The target is gluconokinase from Microbacteriaceae.

Target sequence: MGVSGSGKSTIARMLAIELHVPFVEADDLHPTENKDRMRQGLPLDDEHRRPWLRTVAEHLQVAAIEQGTAVAACSALKRAHRDVLREVIPSVFFVYLAGRQDEIAERISDRKHEFMPASLLGSQFDALEAPGDDEEHLKVSISPAPAQIVFEIVAHLSSRFGRTPHGALSDSDHAGLRRTV

Starting minibinder: MHIDLEEFSREFRKEYGKEFLKEFERRKKEGEDYDFNNVLKNLIKEKAGLELSDEDLPFRYIIV

In silico complex, binder last:
Amino acid sequence: MGVSGSGKSTIARMLAIELHVPFVEADDLHPTENKDRMRQGLPLDDEHRRPWLRTVAEHLQVAAIEQGTAVAACSALKRAHRDVLREVIPSVFFVYLAGRQDEIAERISDRKHEFMPASLLGSQFDALEAPGDDEEHLKVSISPAPAQIVFEIVAHLSSRFGRTPHGALSDSDHAGLRRTV
Amino acid sequence: MHIDLEEFSREFRKEYGKEFLKEFERRKKEGEDYDFNNVLKNLIKEKAGLELSDEDLPFRYIIV
């Protein structure tokens, strides 16, 4: 999650490749009504976003069947948007790609400007509500190269699961999830 | 006894994953209750006799 131009799709695709799991692009899942409104320059409210965000979560569930895991790119800027996703997938883990507005603006000026004028970036930062301490997330700086960002994410995911009884179960008869008496 | 939920989930998905997806998509198309976790838990109970909670389902969903 993060503002447009933070590298969400790039990092999410690379992460999915590294984990050998499917990738879902949330922007591809907007219903026709939402696409038409965005084309007309009309804002999307929570009534427009709720069905879309539910569809994103359902696609993640279906995508995860074979490998047990799936990765999506989604802006999910507001807590209310993340709460809609949690209604369907309560265990969802957010990776927050964090960067300053001037840092992201500089990166956009060095690349294509196809869908991110400066005024639009400002409005995305105004809408951004960083994940709270009560939300399952990892905050990652966008300053490193994409491969280093993906390595940090993978290392964190491995450490989080490696500290669970499951990791210990794979190495021994340790009692984590293995045993109740 | 204790069950390794990750190993169980992997083996179950390998054996029944296609059957599950067919049932899930059928329910969605026909307007039936198609909550992913409920359909999956019902299939696990039918095939393996296990009654799992949502927290027992070891799926990981990552949003970047």

Every structure and binding outcome here is a computed prediction; nothing has been measured.

## Round 1: G17Q and L21T

Introduced into the starting design, our first template, G17Q and L21T produce a large predicted loss in binding. The binder's Leu21, on its first helix, rests against the target's Val62 and Ile65. Smaller, more polar threonine loses both, and Gln17 finds no partner. Losing this hydrophobic cover probably hurts, though either mutation could be responsible.

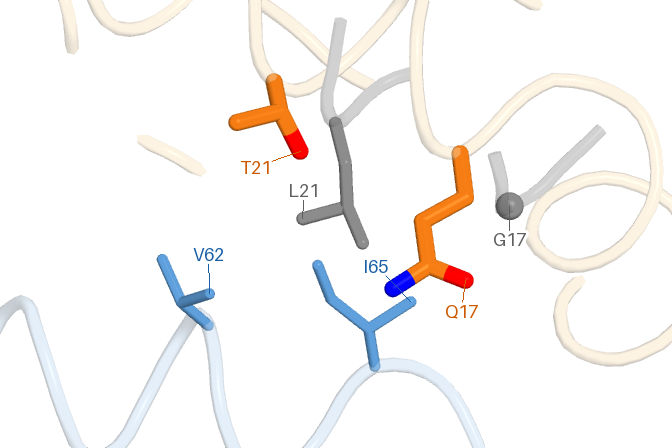
G17Q and L21T, with old side chains in gray, new ones in orange, and the target's Val62 and Ile65 in blue. Only one of the repeated predictions is pictured each time, with dashes for its possible hydrogen bonds; only those that persist from model to model count as bonds in the text.

## Round 2: F36Q and I62Y

The F36Q/I62Y variant is predicted to bind far more weakly than the template. On the binder's second helix, Phe36 covers the target's Gln61 and Ile65, while glutamine only grazes Gln61. In the binder's strand, bulky Tyr62 reaches additional target residues, including Leu19 and Phe93, but the pose shifts. Touching more need not mean fitting better.

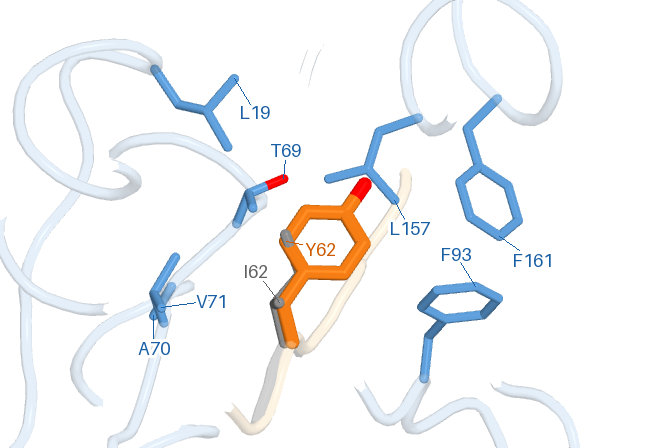
I62Y among the target's Leu19, Val71, Phe93, Leu157 and Phe161.

## Round 3: F24I and Y34V

Against the template, F24I/Y34V loses on predicted affinity. The binder's Phe24 ring leans on the target's Val62, and its loop residue Tyr34 brushes the target's Glu58. Neither replacement keeps its contact, perhaps for lack of reach.

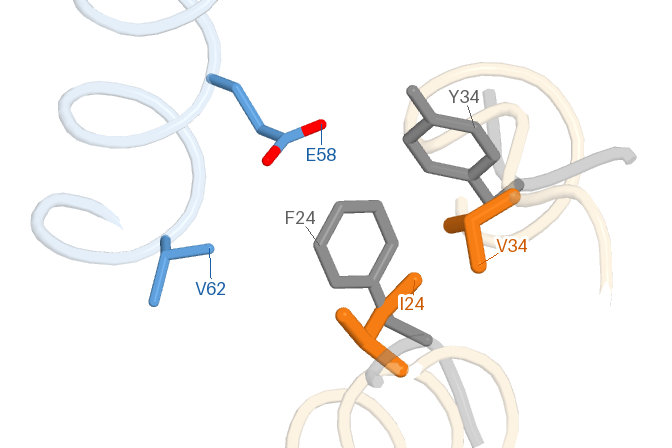
F24I and Y34V beside the target's Glu58 and Val62.

## Round 4: A48T and D56E

A48T and D56E produce no net change in computed binding, so the template stays. Binder position 48 remains off the interface. In a binder loop, the longer Glu56 forms a salt bridge with the target's Arg179, and the binder's N-terminus gains hydrogen bonds to that same tail, without apparent benefit.

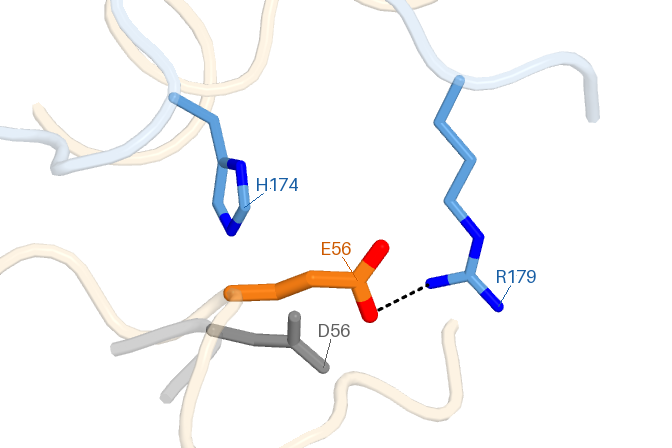
D56E near the target's His174 and Arg179.

## Round 5: F36L and V64Y

The F36L/V64Y variant is expected to bind far more weakly, and it cannot be placed on the target with confidence. The binder's last residue, Val64, normally nestles among the target's Ile11, Ala12, Val95 and Leu97. Tyrosine may be too big for that space, though the binder also loses its Phe36 ring.

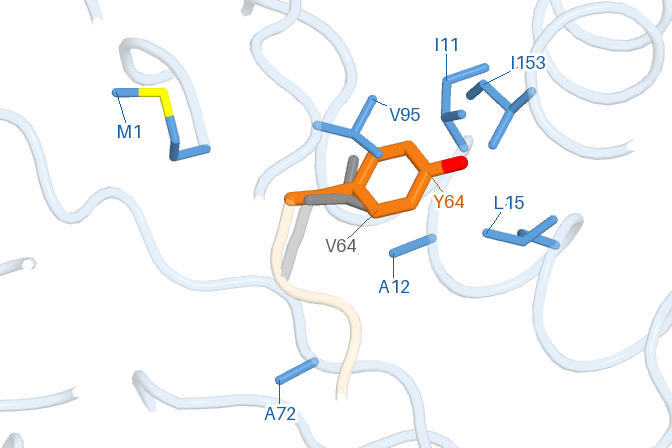
V64Y with the target's Ile11, Ala12, Leu15 and Val95.

## Round 6: F24W and S53K

F24W/S53K wins on predicted affinity and becomes the template. The binder's Trp24 keeps phenylalanine's contact with the target's Val62 and extends to Glu58, while Lys53 has no lasting partner. The broader ring is a plausible explanation, though the mutations arrive together.

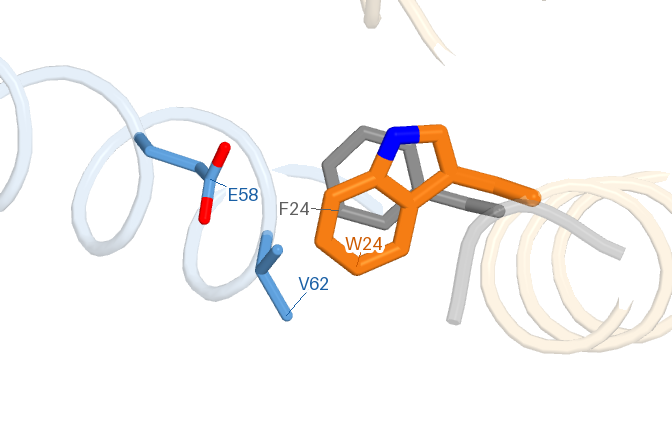
F24W beside the target's Glu58 and Val62.

## Round 7: W24Y and E32K

W24Y and E32K produce a loss in modelled binding. The binder's Tyr24 keeps the target's Val62 but gives up Glu58, which also loses its salt bridge with the binder's Lys28. Loop position 32 stays clear of the target, so the weakened hold on Glu58 looks the likelier cause.

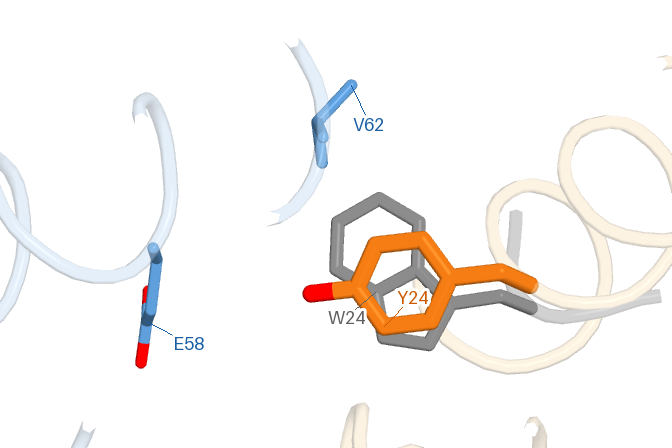
W24Y with the target's Glu58 and Val62.

## Round 8: I3M and I62A

The I3M/I62A variant is predicted to bind about as strongly as the template, which is kept. Binder position 3 has no stable contact either way. The binder's Ala62 gives up side-chain contact with the target's Val71 and Leu157 but retains backbone hydrogen bonds to Ala70 and Ala72. Strand pairing may matter more here than the side chain.

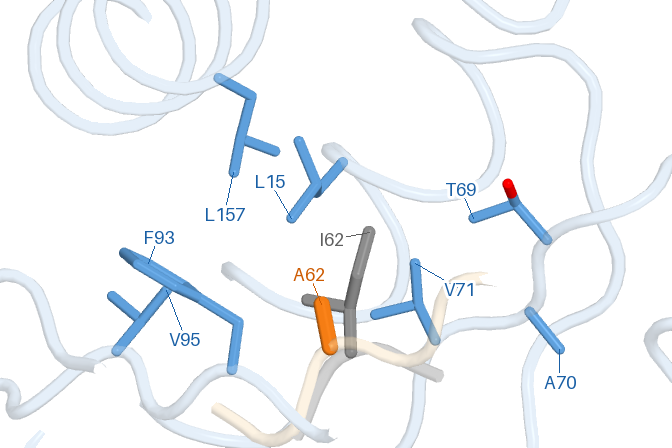
I62A near the target's Ala70, Val71 and Leu157.

## Round 9: E15K and G17A

E15K/G17A wins on computed affinity and is the new template. Where the binder's Gly17 only skimmed the target's Ile65, alanine settles against Ile65 and Glu66. Alanine also favors helices more than glycine does. Lys15 makes no persistent contact, but its change of charge could contribute.

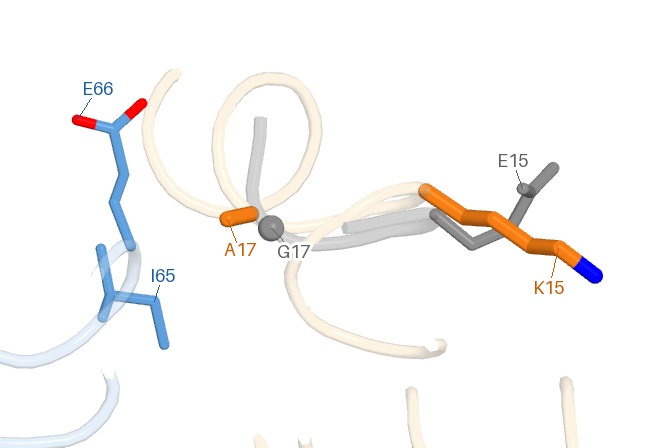
G17A and E15K with the target's Ile65 and Glu66.

## Round 10: E55I

E55I produces no net change in predicted binding and is not kept. The binder's loop residue Glu55 has only marginal contact with the target's Pro90 and Ser91, and isoleucine has nothing lasting. Hydrophobic bulk seems to offer little without a surface to cover.

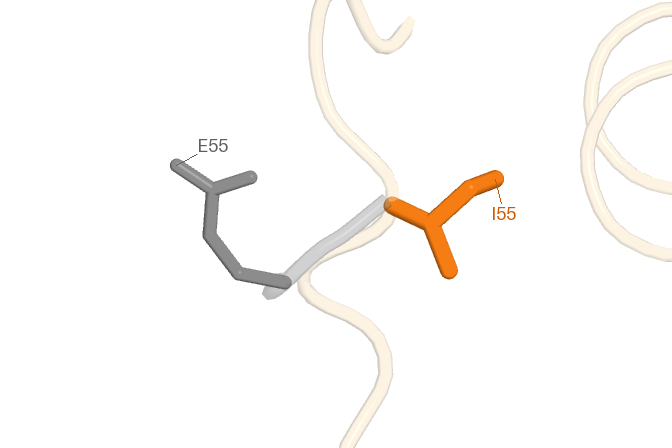
E55I, with the old binder laid onto the new pose and no target residue close enough to draw.

## Round 11: F36L and R60T

The F36L/R60T variant is expected to bind far less strongly than the template. The binder's Leu36 loses the target's Val62, which phenylalanine now reaches. The binder's Thr60 preserves strand pairing but lacks arginine's reach to the target's Asp173 and His174. Either shortening could be costly.

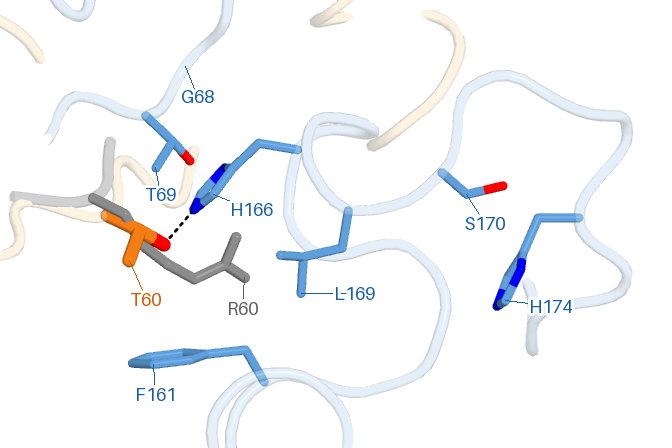
R60T among the target's Gly68, Thr69, Phe161 and His174.

## Round 12: W24Y

On its own, W24Y loses on predicted affinity. The binder's Tyr24 still touches the target's Val62 and now hydrogen-bonds to Glu58, but that bond apparently cannot replace tryptophan's broad contact. This mutation could therefore account for round 7 without E32K.

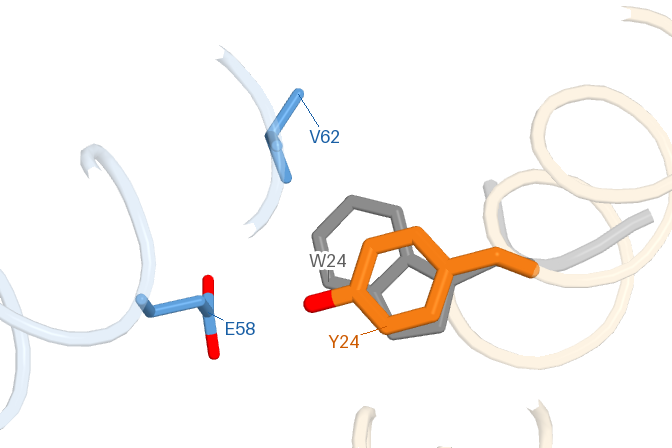
W24Y next to the target's Glu58 and Val62.

## Round 13: S9R and I63M

S9R and I63M produce a large loss in computed binding. The binder's Ile63 sits among the target's Leu60, Cys74, Leu85, Val92 and Phe94, and methionine lets go of Leu60 and Val92. The binder's Arg9 gains a hydrogen bond to the target's Asp171 backbone. A flexible, unbranched chain may fill the pocket poorly, although I63M is not tested alone.

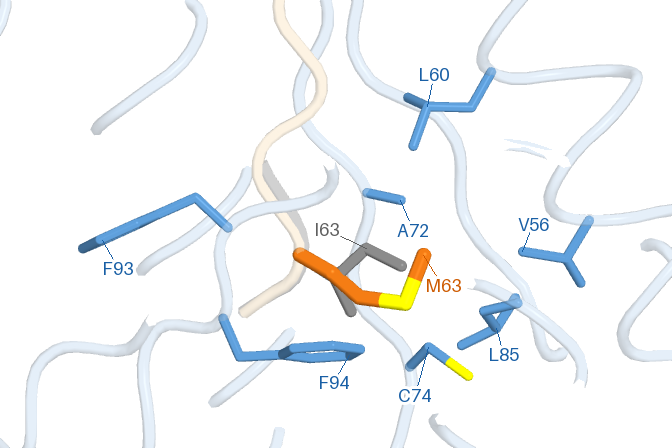
I63M among the target's Leu60, Cys74, Leu85 and Phe94.

## Round 14: F20Y and I62V

The F20Y/I62V variant is predicted to bind far more weakly. The binder's Tyr20 still meets the target's Ile65, while its Val62 loses the target's Val71 and Leu157. Alanine shed those same contacts in round 8 with no net cost, so suspicion falls on Tyr20's added hydroxyl. The contacts alone don't explain so large a drop.

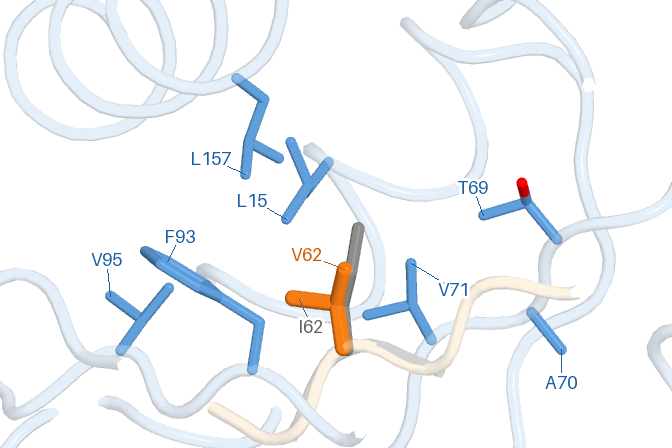
I62V near the target's Ala70, Val71 and Leu157.

## Round 15: P58F and Y61V

Against the template, P58F/Y61V loses on modelled affinity. In the binder's strand, Val61 keeps the target's Leu60, Ile89 and Val92 but falls short of Gln61 and Ala64, which tyrosine's ring covers. Binder loop position 58 makes only glancing contact before and after.

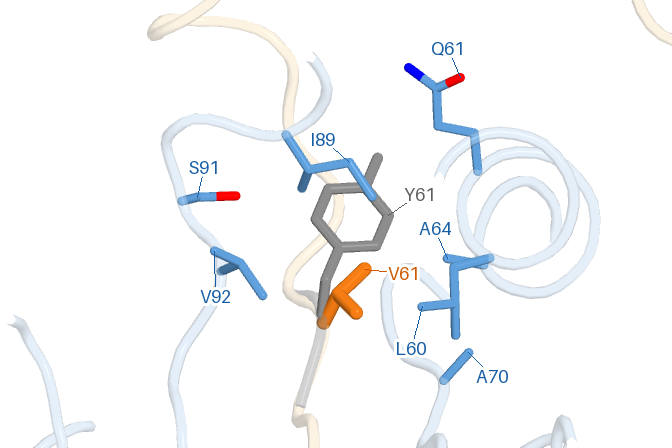
Y61V among the target's Leu60, Gln61, Ala64, Ile89 and Val92.

## Round 16: P58F

P58F alone produces a predicted gain in binding and joins the template, which points to Y61V as the problem in round 15. The binder's Phe58 merely brushes the target's Gly68, as proline did His174, so direct contact doesn't explain the gain. Removing proline may let the loop relax. Elsewhere, the binder's Tyr34 gains a hydrogen bond to the target's Glu58.

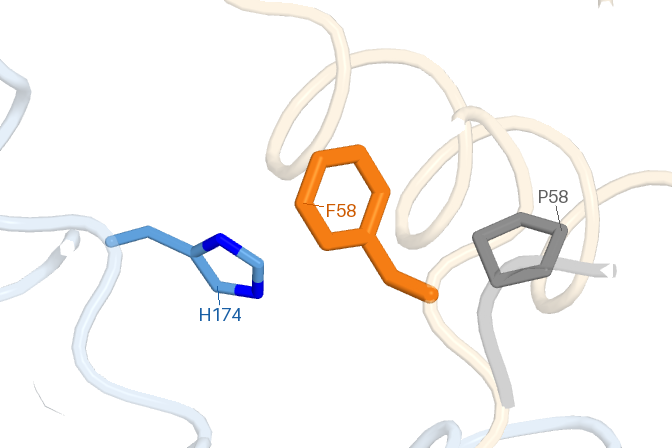
P58F near the target's His174.

## Round 17: E11P and K14R

The E11P/K14R variant is expected to bind less strongly than the template. The binder's Arg14 keeps lysine's contact with the target's Glu66 and adds a hydrogen bond to Gln67. Binder position 11 stays off the interface, but proline tends to disrupt helices. That may be why the binder's Leu21 slips off the target's Ile65.

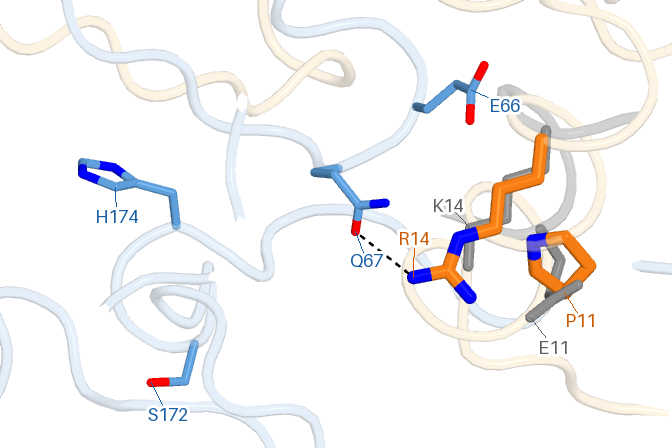
K14R and E11P near the target's Glu66 and Gln67.

## What this target wants

The best design is the round 16 template, carrying E15K, G17A, F24W, S53K and P58F. It is predicted to bind far better than the start, with a confidently modelled interface.

Final sequence: MHIDLEEFSREFRKKYAKEFLKEWERRKKEGEDYDFNNVLKNLIKEKAGLELKDEDLFFRYIIV

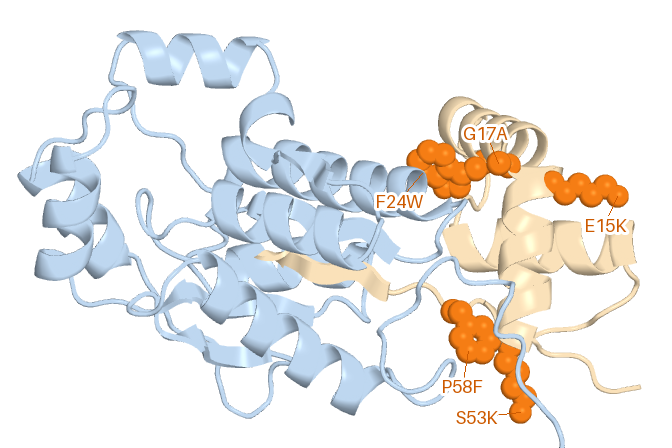
The final complex, with the target in pale blue, the binder in pale orange and the changed side chains as orange spheres.

The predictions favor a binder strand, residues 60 to 64, that pairs with the target's backbone along Gly68 to Cys74 and Phe93 to Val95. It appears to need an aromatic ring at 61, branched isoleucine at 63 and compact valine at 64. Arginine is the safer choice at 60, while 62 can tolerate alanine. In the preceding loop, phenylalanine at 58 is favored over proline.

The predictions also favor hydrophobic cover over the target's helix from Glu58 to Glu66, especially Val62 and Ile65. The binder supplies it with small Ala17, Phe20, Leu21, broad Trp24 and Phe36, while its Lys28 and Tyr34 make polar contacts with the target's Glu58.

Avoid shrinking these larger side chains or making them more polar, crowding the end of the strand, or putting proline in the first helix. Most of these cautions come from paired mutations, so they are less certain than the preferences at binder positions 24, 58 and 61.